The target was a DUF1643 domain-containing protein from Ignatzschineria.

Target sequence: MDSTANIVEYPEGQLPDLLLPKHDQNLCYLIGKSGERPLVALTALPARMDKSHSCEMVNTIIKTGKKLGNDGWALFHLYPEKGESEDNIPLNDMIFEKNVRHLERFILNNEIQEIWGIWDDFTAETLEKGKIAILEMLKKHHVRVFYFGTLTENKNPRNPLQKEEYWHMFNPNKMFL

Starting minibinder sequence: MSELERVRRLRRNFVDRFRRSRRRGASLRDAYRKHRGDLEEVRRALLDALRNGGGDESEDAEDEETFFNQFARRLRRLQ

Structure prediction before any mutation:
Amino acid sequence: MDSTANIVEYPEGQLPDLLLPKHDQNLCYLIGKSGERPLVALTALPARMDKSHSCEMVNTIIKTGKKLGNDGWALFHLYPEKGESEDNIPLNDMIFEKNVRHLERFILNNEIQEIWGIWDDFTAETLEKGKIAILEMLKKHHVRVFYFGTLTENKNPRNPLQKEEYWHMFNPNKMFL
Amino acid sequence: MSELERVRRLRRNFVDRFRRSRRRGASLRDAYRKHRGDLEEVRRALLDALRNGGGDESEDAEDEETFFNQFARRLRRLQ
Repeated sequence: MDSTANIVEYPEGQLPDLLLPKHDQNLCYLIGKSGERPLVALTALPARMDKSHSCEMVNTIIKTGKKLGNDGWALFHLYPEKGESEDNIPLNDMIFEKNVRHLERFILNNEIQEIWGIWDDFTAETLEKGKIAILEMLKKHHVRVFYFGTLTENKNPRNPLQKEEYWHMFNPNKMFL
Repeated sequence: MSELERVRRLRRNFVDRFRRSRRRGASLRDAYRKHRGDLEEVRRALLDALRNGGGDESEDAEDEETFFNQFARRLRRLQ
């Protein structure tokens, strides 16, 4: 991707009012917009976005939420900080625990019963540990993970940006892990 | 006990009571009305922690503020 890649704007009325932490460029536990029924999505790692500049992934989440009847959106991650590469993501225990705890607080505060899984396949051990910890926490609270279409061969939900044939904005049928 | 620890204790007390009412069948509105005094205590403790906070505790206090504001905003729409 070119370093001068396109600037993506948030859709009108969808600017985030939730950002944790408020003052870190490298770390994102949560970015989202408050609502009565937010669409909660779970991806692998933070994308390039901030309070003022969106990205294709976030705008896809916003668009999907509108079609599903959600009036807010929230994006969480298997691990909240990128490493040097996709294969090397050093695990920081404090960040790891806080990431799981922040998602837990959000689902309990908002009485979330299902979240959209979009993390796709990955290789880093840190992401596998994040997936296991988050799925155990979700199971503890009876929160289901849904996806559209099919899982990958490794039984992971697909990133909706990979291929349009896996992007099911026109197919409202949720499948569950 | 630090001011942040007090915020966390008051928050846990409110959340536990609020969630118990919800599990017993109270509507979101009725649970809010029953427990709004506890929520107000959390708000005041949080304001004190933010006014007096600094250094290492400032990020954690801001996390508490973000979750509090998100949750409180949801509940205030029920008035």

All structures and outcomes described here were computed rather than measured, with effects on binding judged from models of the complex.

The first design carried the replacement L78Y, in the binder's C-terminal tail. Predicted binding was essentially unchanged, and the starting sequence remained the best design so far. Leu78 had made no consistent contact with the target, whereas the longer, hydroxyl-bearing tyrosine lay against the target's Glu36 and hydrogen bonded to it. Elsewhere, binder Arg74 gained hydrogen bonds to the target's Asn110 and Gly35 backbone but gave up its salt bridge to Glu111. The gains and losses may simply have cancelled.

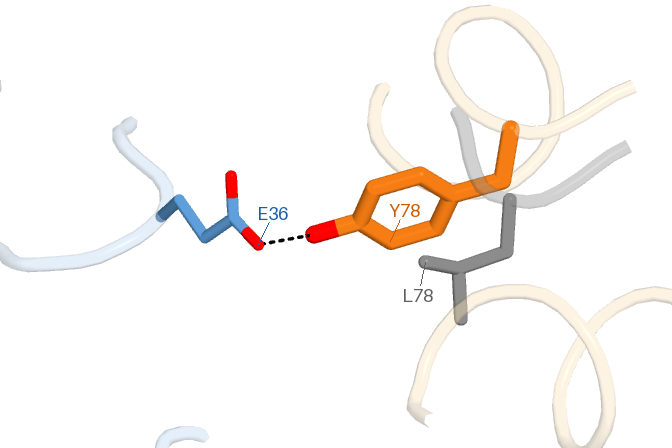
The L78Y replacement beside Glu36, with the old side chain in gray, the new one in orange and the target in blue. Dashes in these pictures mark polar contacts in a single prediction; only those that persist from model to model count as bonds in the text.

Next came R74F, in the binder's third helix. The predicted effect was strongly negative, and the replacement was discarded. Arg74 had donated a hydrogen bond to the backbone of the target's Asn109, rested against Asn110 and formed a salt bridge with Glu111. With phenylalanine, the binder could no longer be placed reliably on the target. An aromatic ring offers neither a positive charge nor a hydrogen bond donor, so it was probably a poor partner for this polar patch.

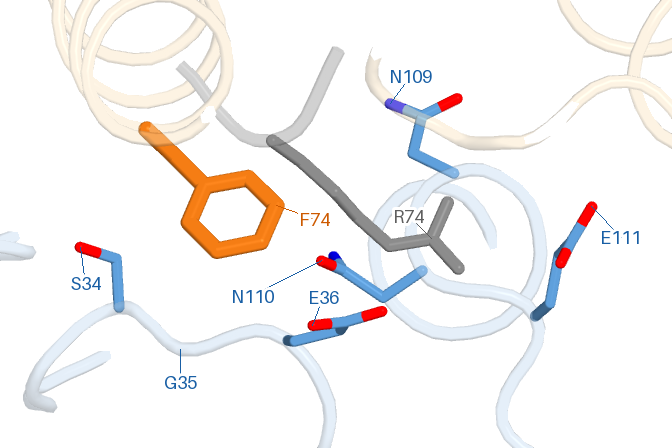
The R74F replacement, with target residues including Asn109, Asn110 and Glu111.

E59Q exchanged an acid for its amide near the start of the third helix. Predicted binding was much weaker, so Glu59 was kept. This glutamate had only grazed the target's Pro21, and the variant yielded no trustworthy model of the complex. So light a contact did not explain the loss. The negative charge may have helped at longer range, since the target's Lys98 lay nearby, or it may have stabilized the helix, as acidic residues often do near a helix's N-terminal end.

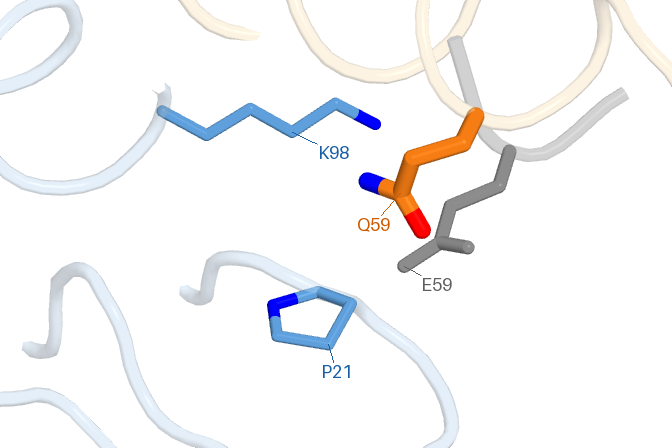
The E59Q replacement, with the target's Pro21 and Lys98.

In the binder's first helix, R11K substituted one basic residue for another. It was predicted to be severely damaging and was not retained. Arg11 had lain against the target's Arg105 despite their like charges, while the lysine variant had no dependable binding orientation. The flat guanidinium groups of arginines can stack on each other, which lysine's compact amino group cannot imitate. Side chain shape may therefore have mattered here, although the contact alone could not establish that.

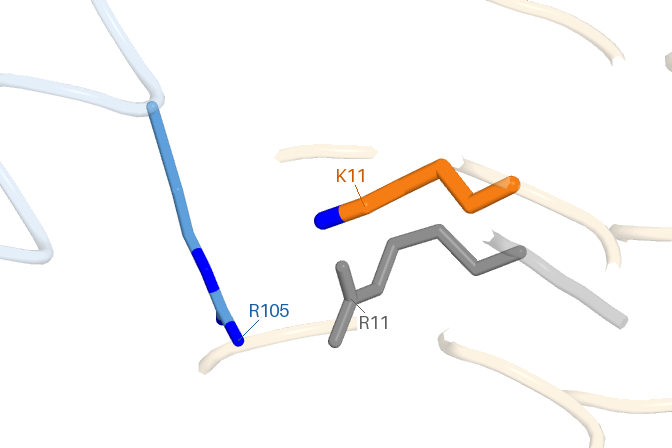
The R11K replacement next to the target's Arg105.

The following design introduced F71Q into the third helix. Its predicted binding was far weaker, and the best design so far stood. Phe71 had packed against the target's Asn109, but with glutamine the position of the whole binder became uncertain. Pairing an amide with an asparagine can look attractive on paper. The result suggested that the broad, nonpolar ring was more useful, whether as a surface for Asn109 or as support for the binder's own helices.

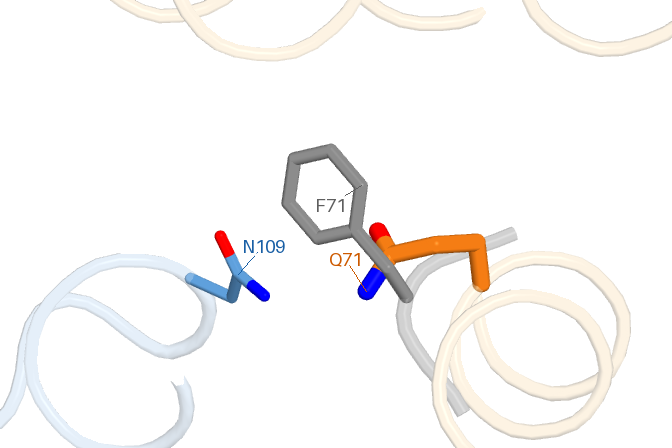
The F71Q replacement alongside the target's Asn109.

L28I moved the branch point of a side chain in the binder's second helix. The replacement was predicted to be tolerated, but it offered no advantage and was set aside. Leu28 had no persistent partner on the target, and isoleucine merely brushed Glu111. Binder Gln70 also lost its contact with the target's Phe106, at no evident cost. Such a conservative exchange at the margin of the interface probably left the important interactions intact.

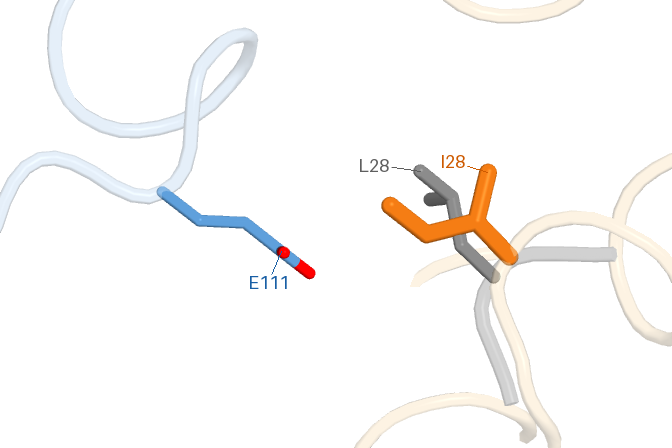
The L28I replacement near the target's Glu111.

R19A trimmed a long side chain in the first helix to a methyl group. The predicted effect was neutral, and Arg19 stayed. The arginine had leaned on the target's Leu108, whereas alanine made no lasting contact. That packing therefore appeared dispensable, a reminder that a residue can touch the target without contributing much to predicted binding.

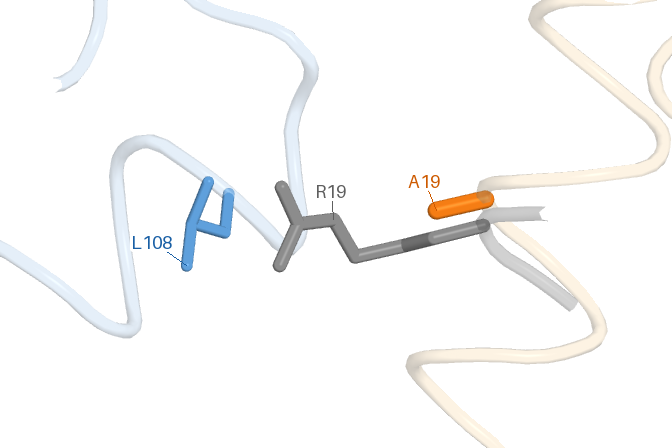
The R19A replacement, with the target's Leu108.

About a turn farther along the same helix came R22L. Predicted binding was much weaker, and this design was dropped. Arg22 had formed a salt bridge with the target's Glu111, and the leucine variant gave no convincing bound arrangement. Leucine is shorter and cannot complement a carboxylate, so the loss of charge pairing was a likely cause. Together with R74F, this suggested that the region around Glu111 favored positive side chains over hydrophobic ones.

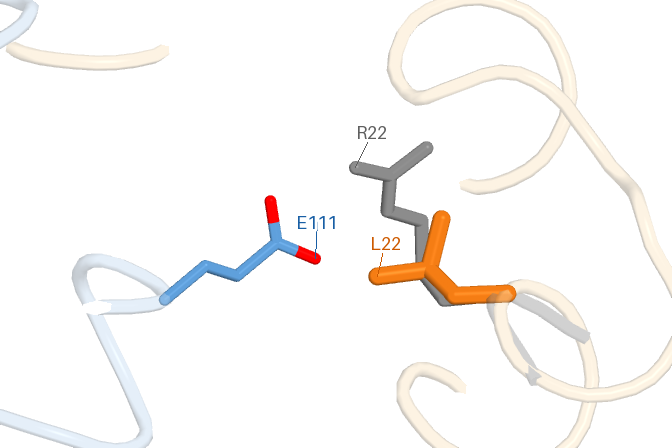
The R22L variant laid onto the earlier design's pose, with the target's Glu111.

Q70D placed a shorter, acidic side chain in the third helix. It was predicted to be advantageous, and this sequence became the best design so far. Gln70 had packed against the target's Leu18 and Phe106 and hydrogen bonded to Asn110. Aspartate no longer touched Phe106, but it kept the other interactions and added a hydrogen bond to the target's Ser34. Binder Thr66 also came to rest on Leu18. A carboxylate is a good hydrogen bond acceptor, and it seemed well placed to link the serine hydroxyl and the asparagine amide.

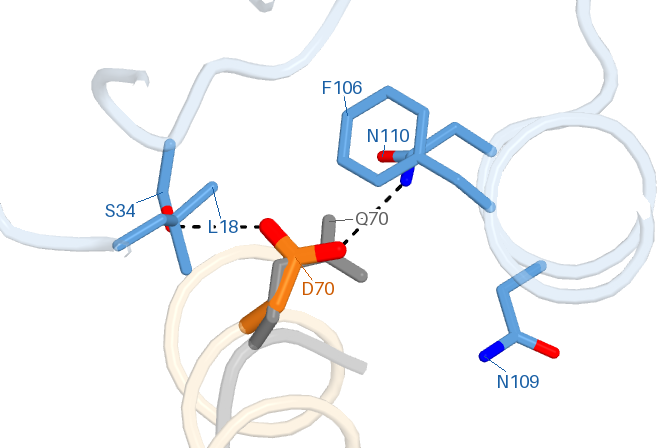
The Q70D replacement among target residues including Leu18, Ser34, Phe106 and Asn110.

On that background, F67Y added a hydroxyl to an aromatic ring in the third helix. Predicted binding was stronger, and the design carrying both Q70D and F67Y took over as the best so far. Phe67 had nestled among the target's Leu20, His102, Arg105 and Phe106. Tyrosine still packed against Leu20, Arg105 and Phe106, and now hydrogen bonded to both the side chain and the backbone of His102. Binder Asp63 lost its own hydrogen bond to that histidine, while Arg22 and Leu28 settled against the target's Glu111 and Glu36, respectively. The benefit plausibly came from preserving the ring's packing while giving it a polar anchor.

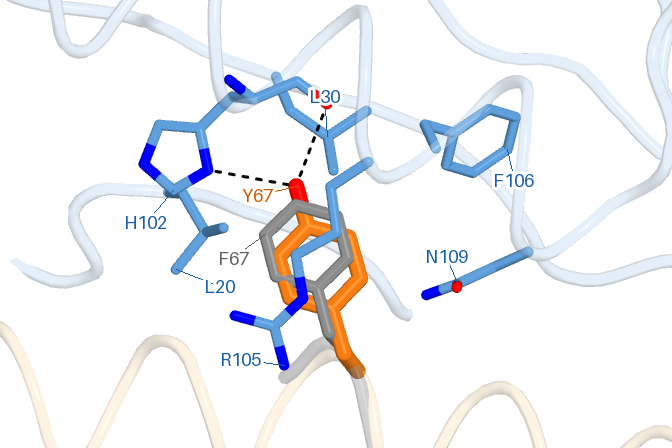
The F67Y replacement, with surrounding target residues including Leu20, His102, Arg105 and Phe106.

L4E put a negative charge near the beginning of the first helix. The predicted effect was sharply negative, so Leu4 was retained. The leucine had made no regular contact with the target, yet the glutamate variant could not be docked with any certainty. Interface contacts did not account for this. Leu4 may have helped hold the binder's fold together, but that remained conjecture.

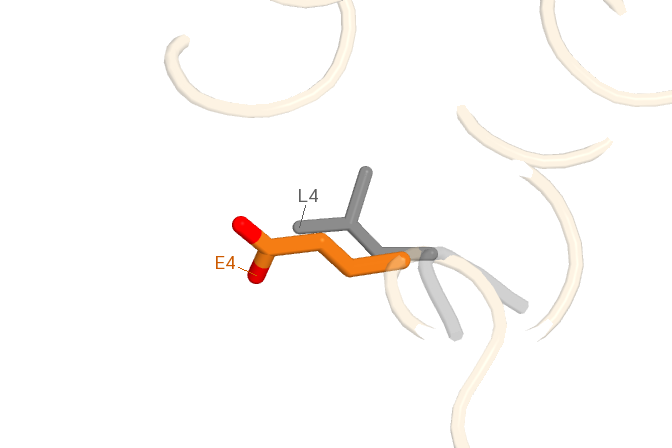
The L4E variant laid onto the earlier design's pose, with no target residue close enough to be drawn.

S2T added a methyl group at the binder's N-terminal end. It made no appreciable difference to predicted binding and was not carried forward. Neither serine nor threonine engaged the target consistently, as might be expected so far from the interface. Binder Arg11 stopped packing against the target's Arg105 in this model without an apparent penalty, which cautioned against reading too much into that contact.

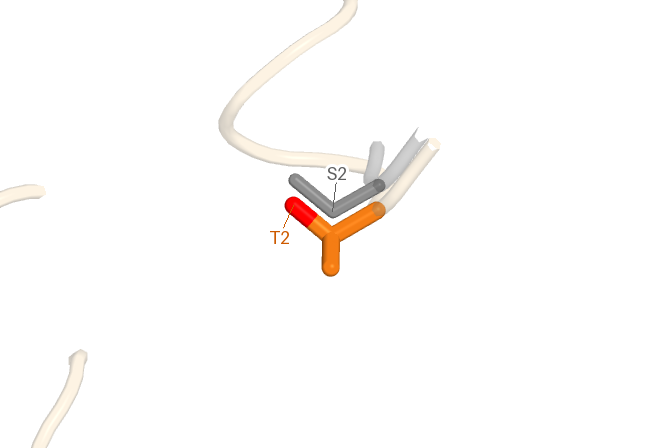
The S2T replacement, with no target residue near enough to be shown.

R11E reversed the charge at position 11 of the first helix. This was predicted to be highly damaging, and the best design so far kept its arginine. Arg11 had sat close to the target's Arg105, so glutamate might have been expected to turn repulsion into a salt bridge. Instead, no reliable complex emerged. Because lysine had also fared badly, charge alone could not explain the preference. Something particular to arginine, at the interface or within the binder, appeared to matter.

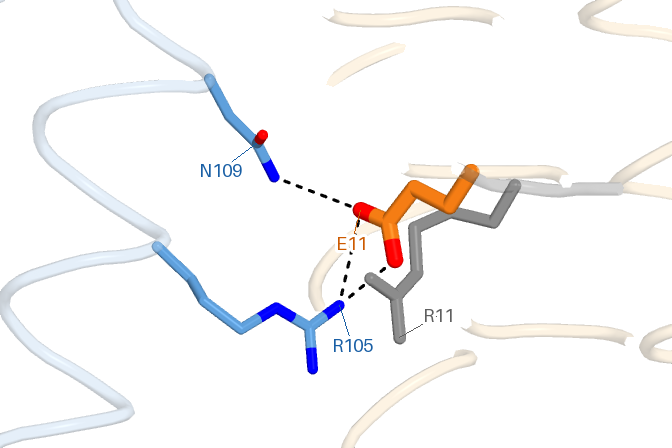
The R11E replacement, with the target's Arg105 and Asn109.

The tail replacement L78Y was then made in the design containing Asp70 and Tyr67. Predicted binding was stronger, making this the new best design so far. Leu78 had only skimmed the target's Glu36, whereas tyrosine hydrogen bonded to it. The neighboring binder residue, Arg77, left the target's Ser34 and the like-charged Lys33 and formed a salt bridge with Glu36, and binder Tyr67 gained packing against His102. Tyr78 had also reached Glu36 in the first design without a net benefit, so its value seemed to depend on context, perhaps on the accompanying shift of Arg77.

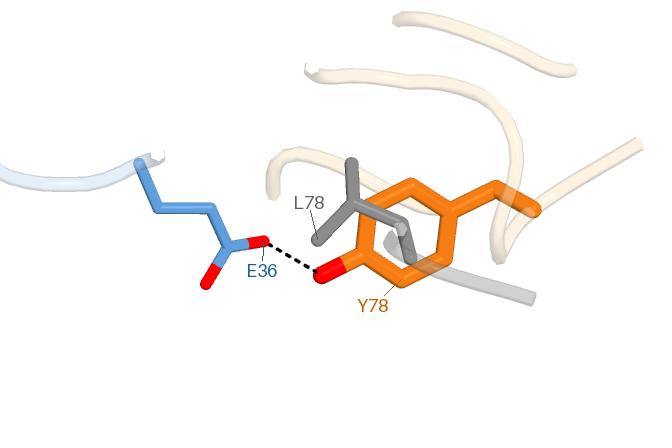
The L78Y replacement beside the target's Glu36, with the old binder laid onto the new pose.

T66V exchanged a hydroxyl for a methyl group in the third helix. The predicted effect was negative, and threonine was kept. Thr66 had packed against the target's Leu18 and Leu20, and valine did the same. Elsewhere, binder Asp63 gained contact with Leu20, but Glu62 parted from the target's Lys22 and Tyr67 from Phe106. Although valine looked a natural match for the leucines, it may have shifted the helix enough to loosen neighboring contacts.

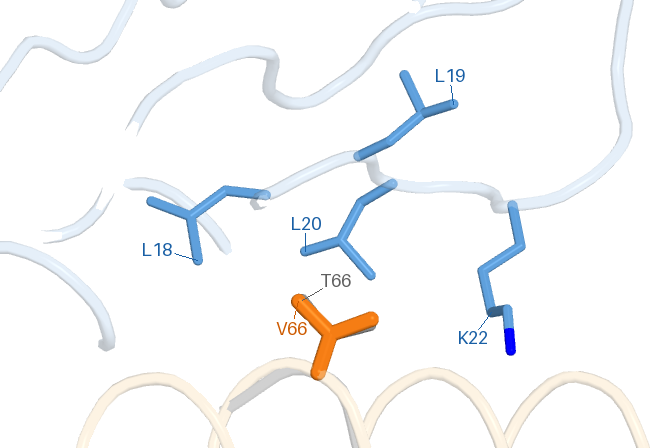
The T66V replacement, with the target's Leu18, Leu19, Leu20 and Lys22.

The best design overall combined Q70D, F67Y and L78Y. Its modelled interface was confident, and its predicted binding was much stronger than that of the starting minibinder.

Final sequence: MSELERVRRLRRNFVDRFRRSRRRGASLRDAYRKHRGDLEEVRRALLDALRNGGGDESEDAEDEETYFNDFARRLRRYQ

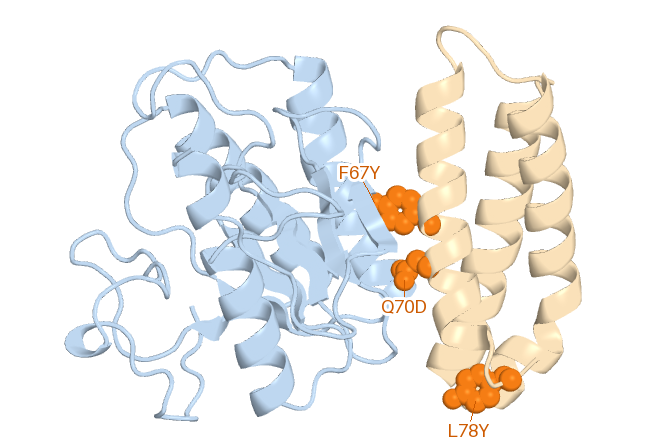
The whole final complex, with the target in pale blue, the binder in pale orange and the side chains that differ from the start as orange spheres.

Taken together, the predictions favored a binder whose third helix combined aromatic packing with well-placed polar groups. They preferred tyrosine at position 67, lying on the target's Leu20, Arg105 and Phe106 and hydrogen bonding to His102, and aspartate at 70, linking Ser34 and Asn110. They also favored threonine at 66 against Leu18 and Leu20, phenylalanine at 71 against Asn109, and arginines at 22 and 74 facing the Asn109 to Glu111 stretch. With Tyr67 and Asp70 present, Tyr78 helped, joining Arg77 at the target's Glu36. Salt bridges from binder Asp63, Glu64, Glu65 and Arg73 to the target's Lys98, Arg105, Lys22 and Asp17, respectively, completed the interface, though these positions were never varied.

The predictions argued against hydrophobic replacements at 22 and 74, glutamine at 71 and valine at 66. They also favored leaving Leu4, Arg11 and Glu59 alone, even though their contacts did little to explain why. Positions 2, 19 and 28 accepted the replacements tried, with no predicted gain.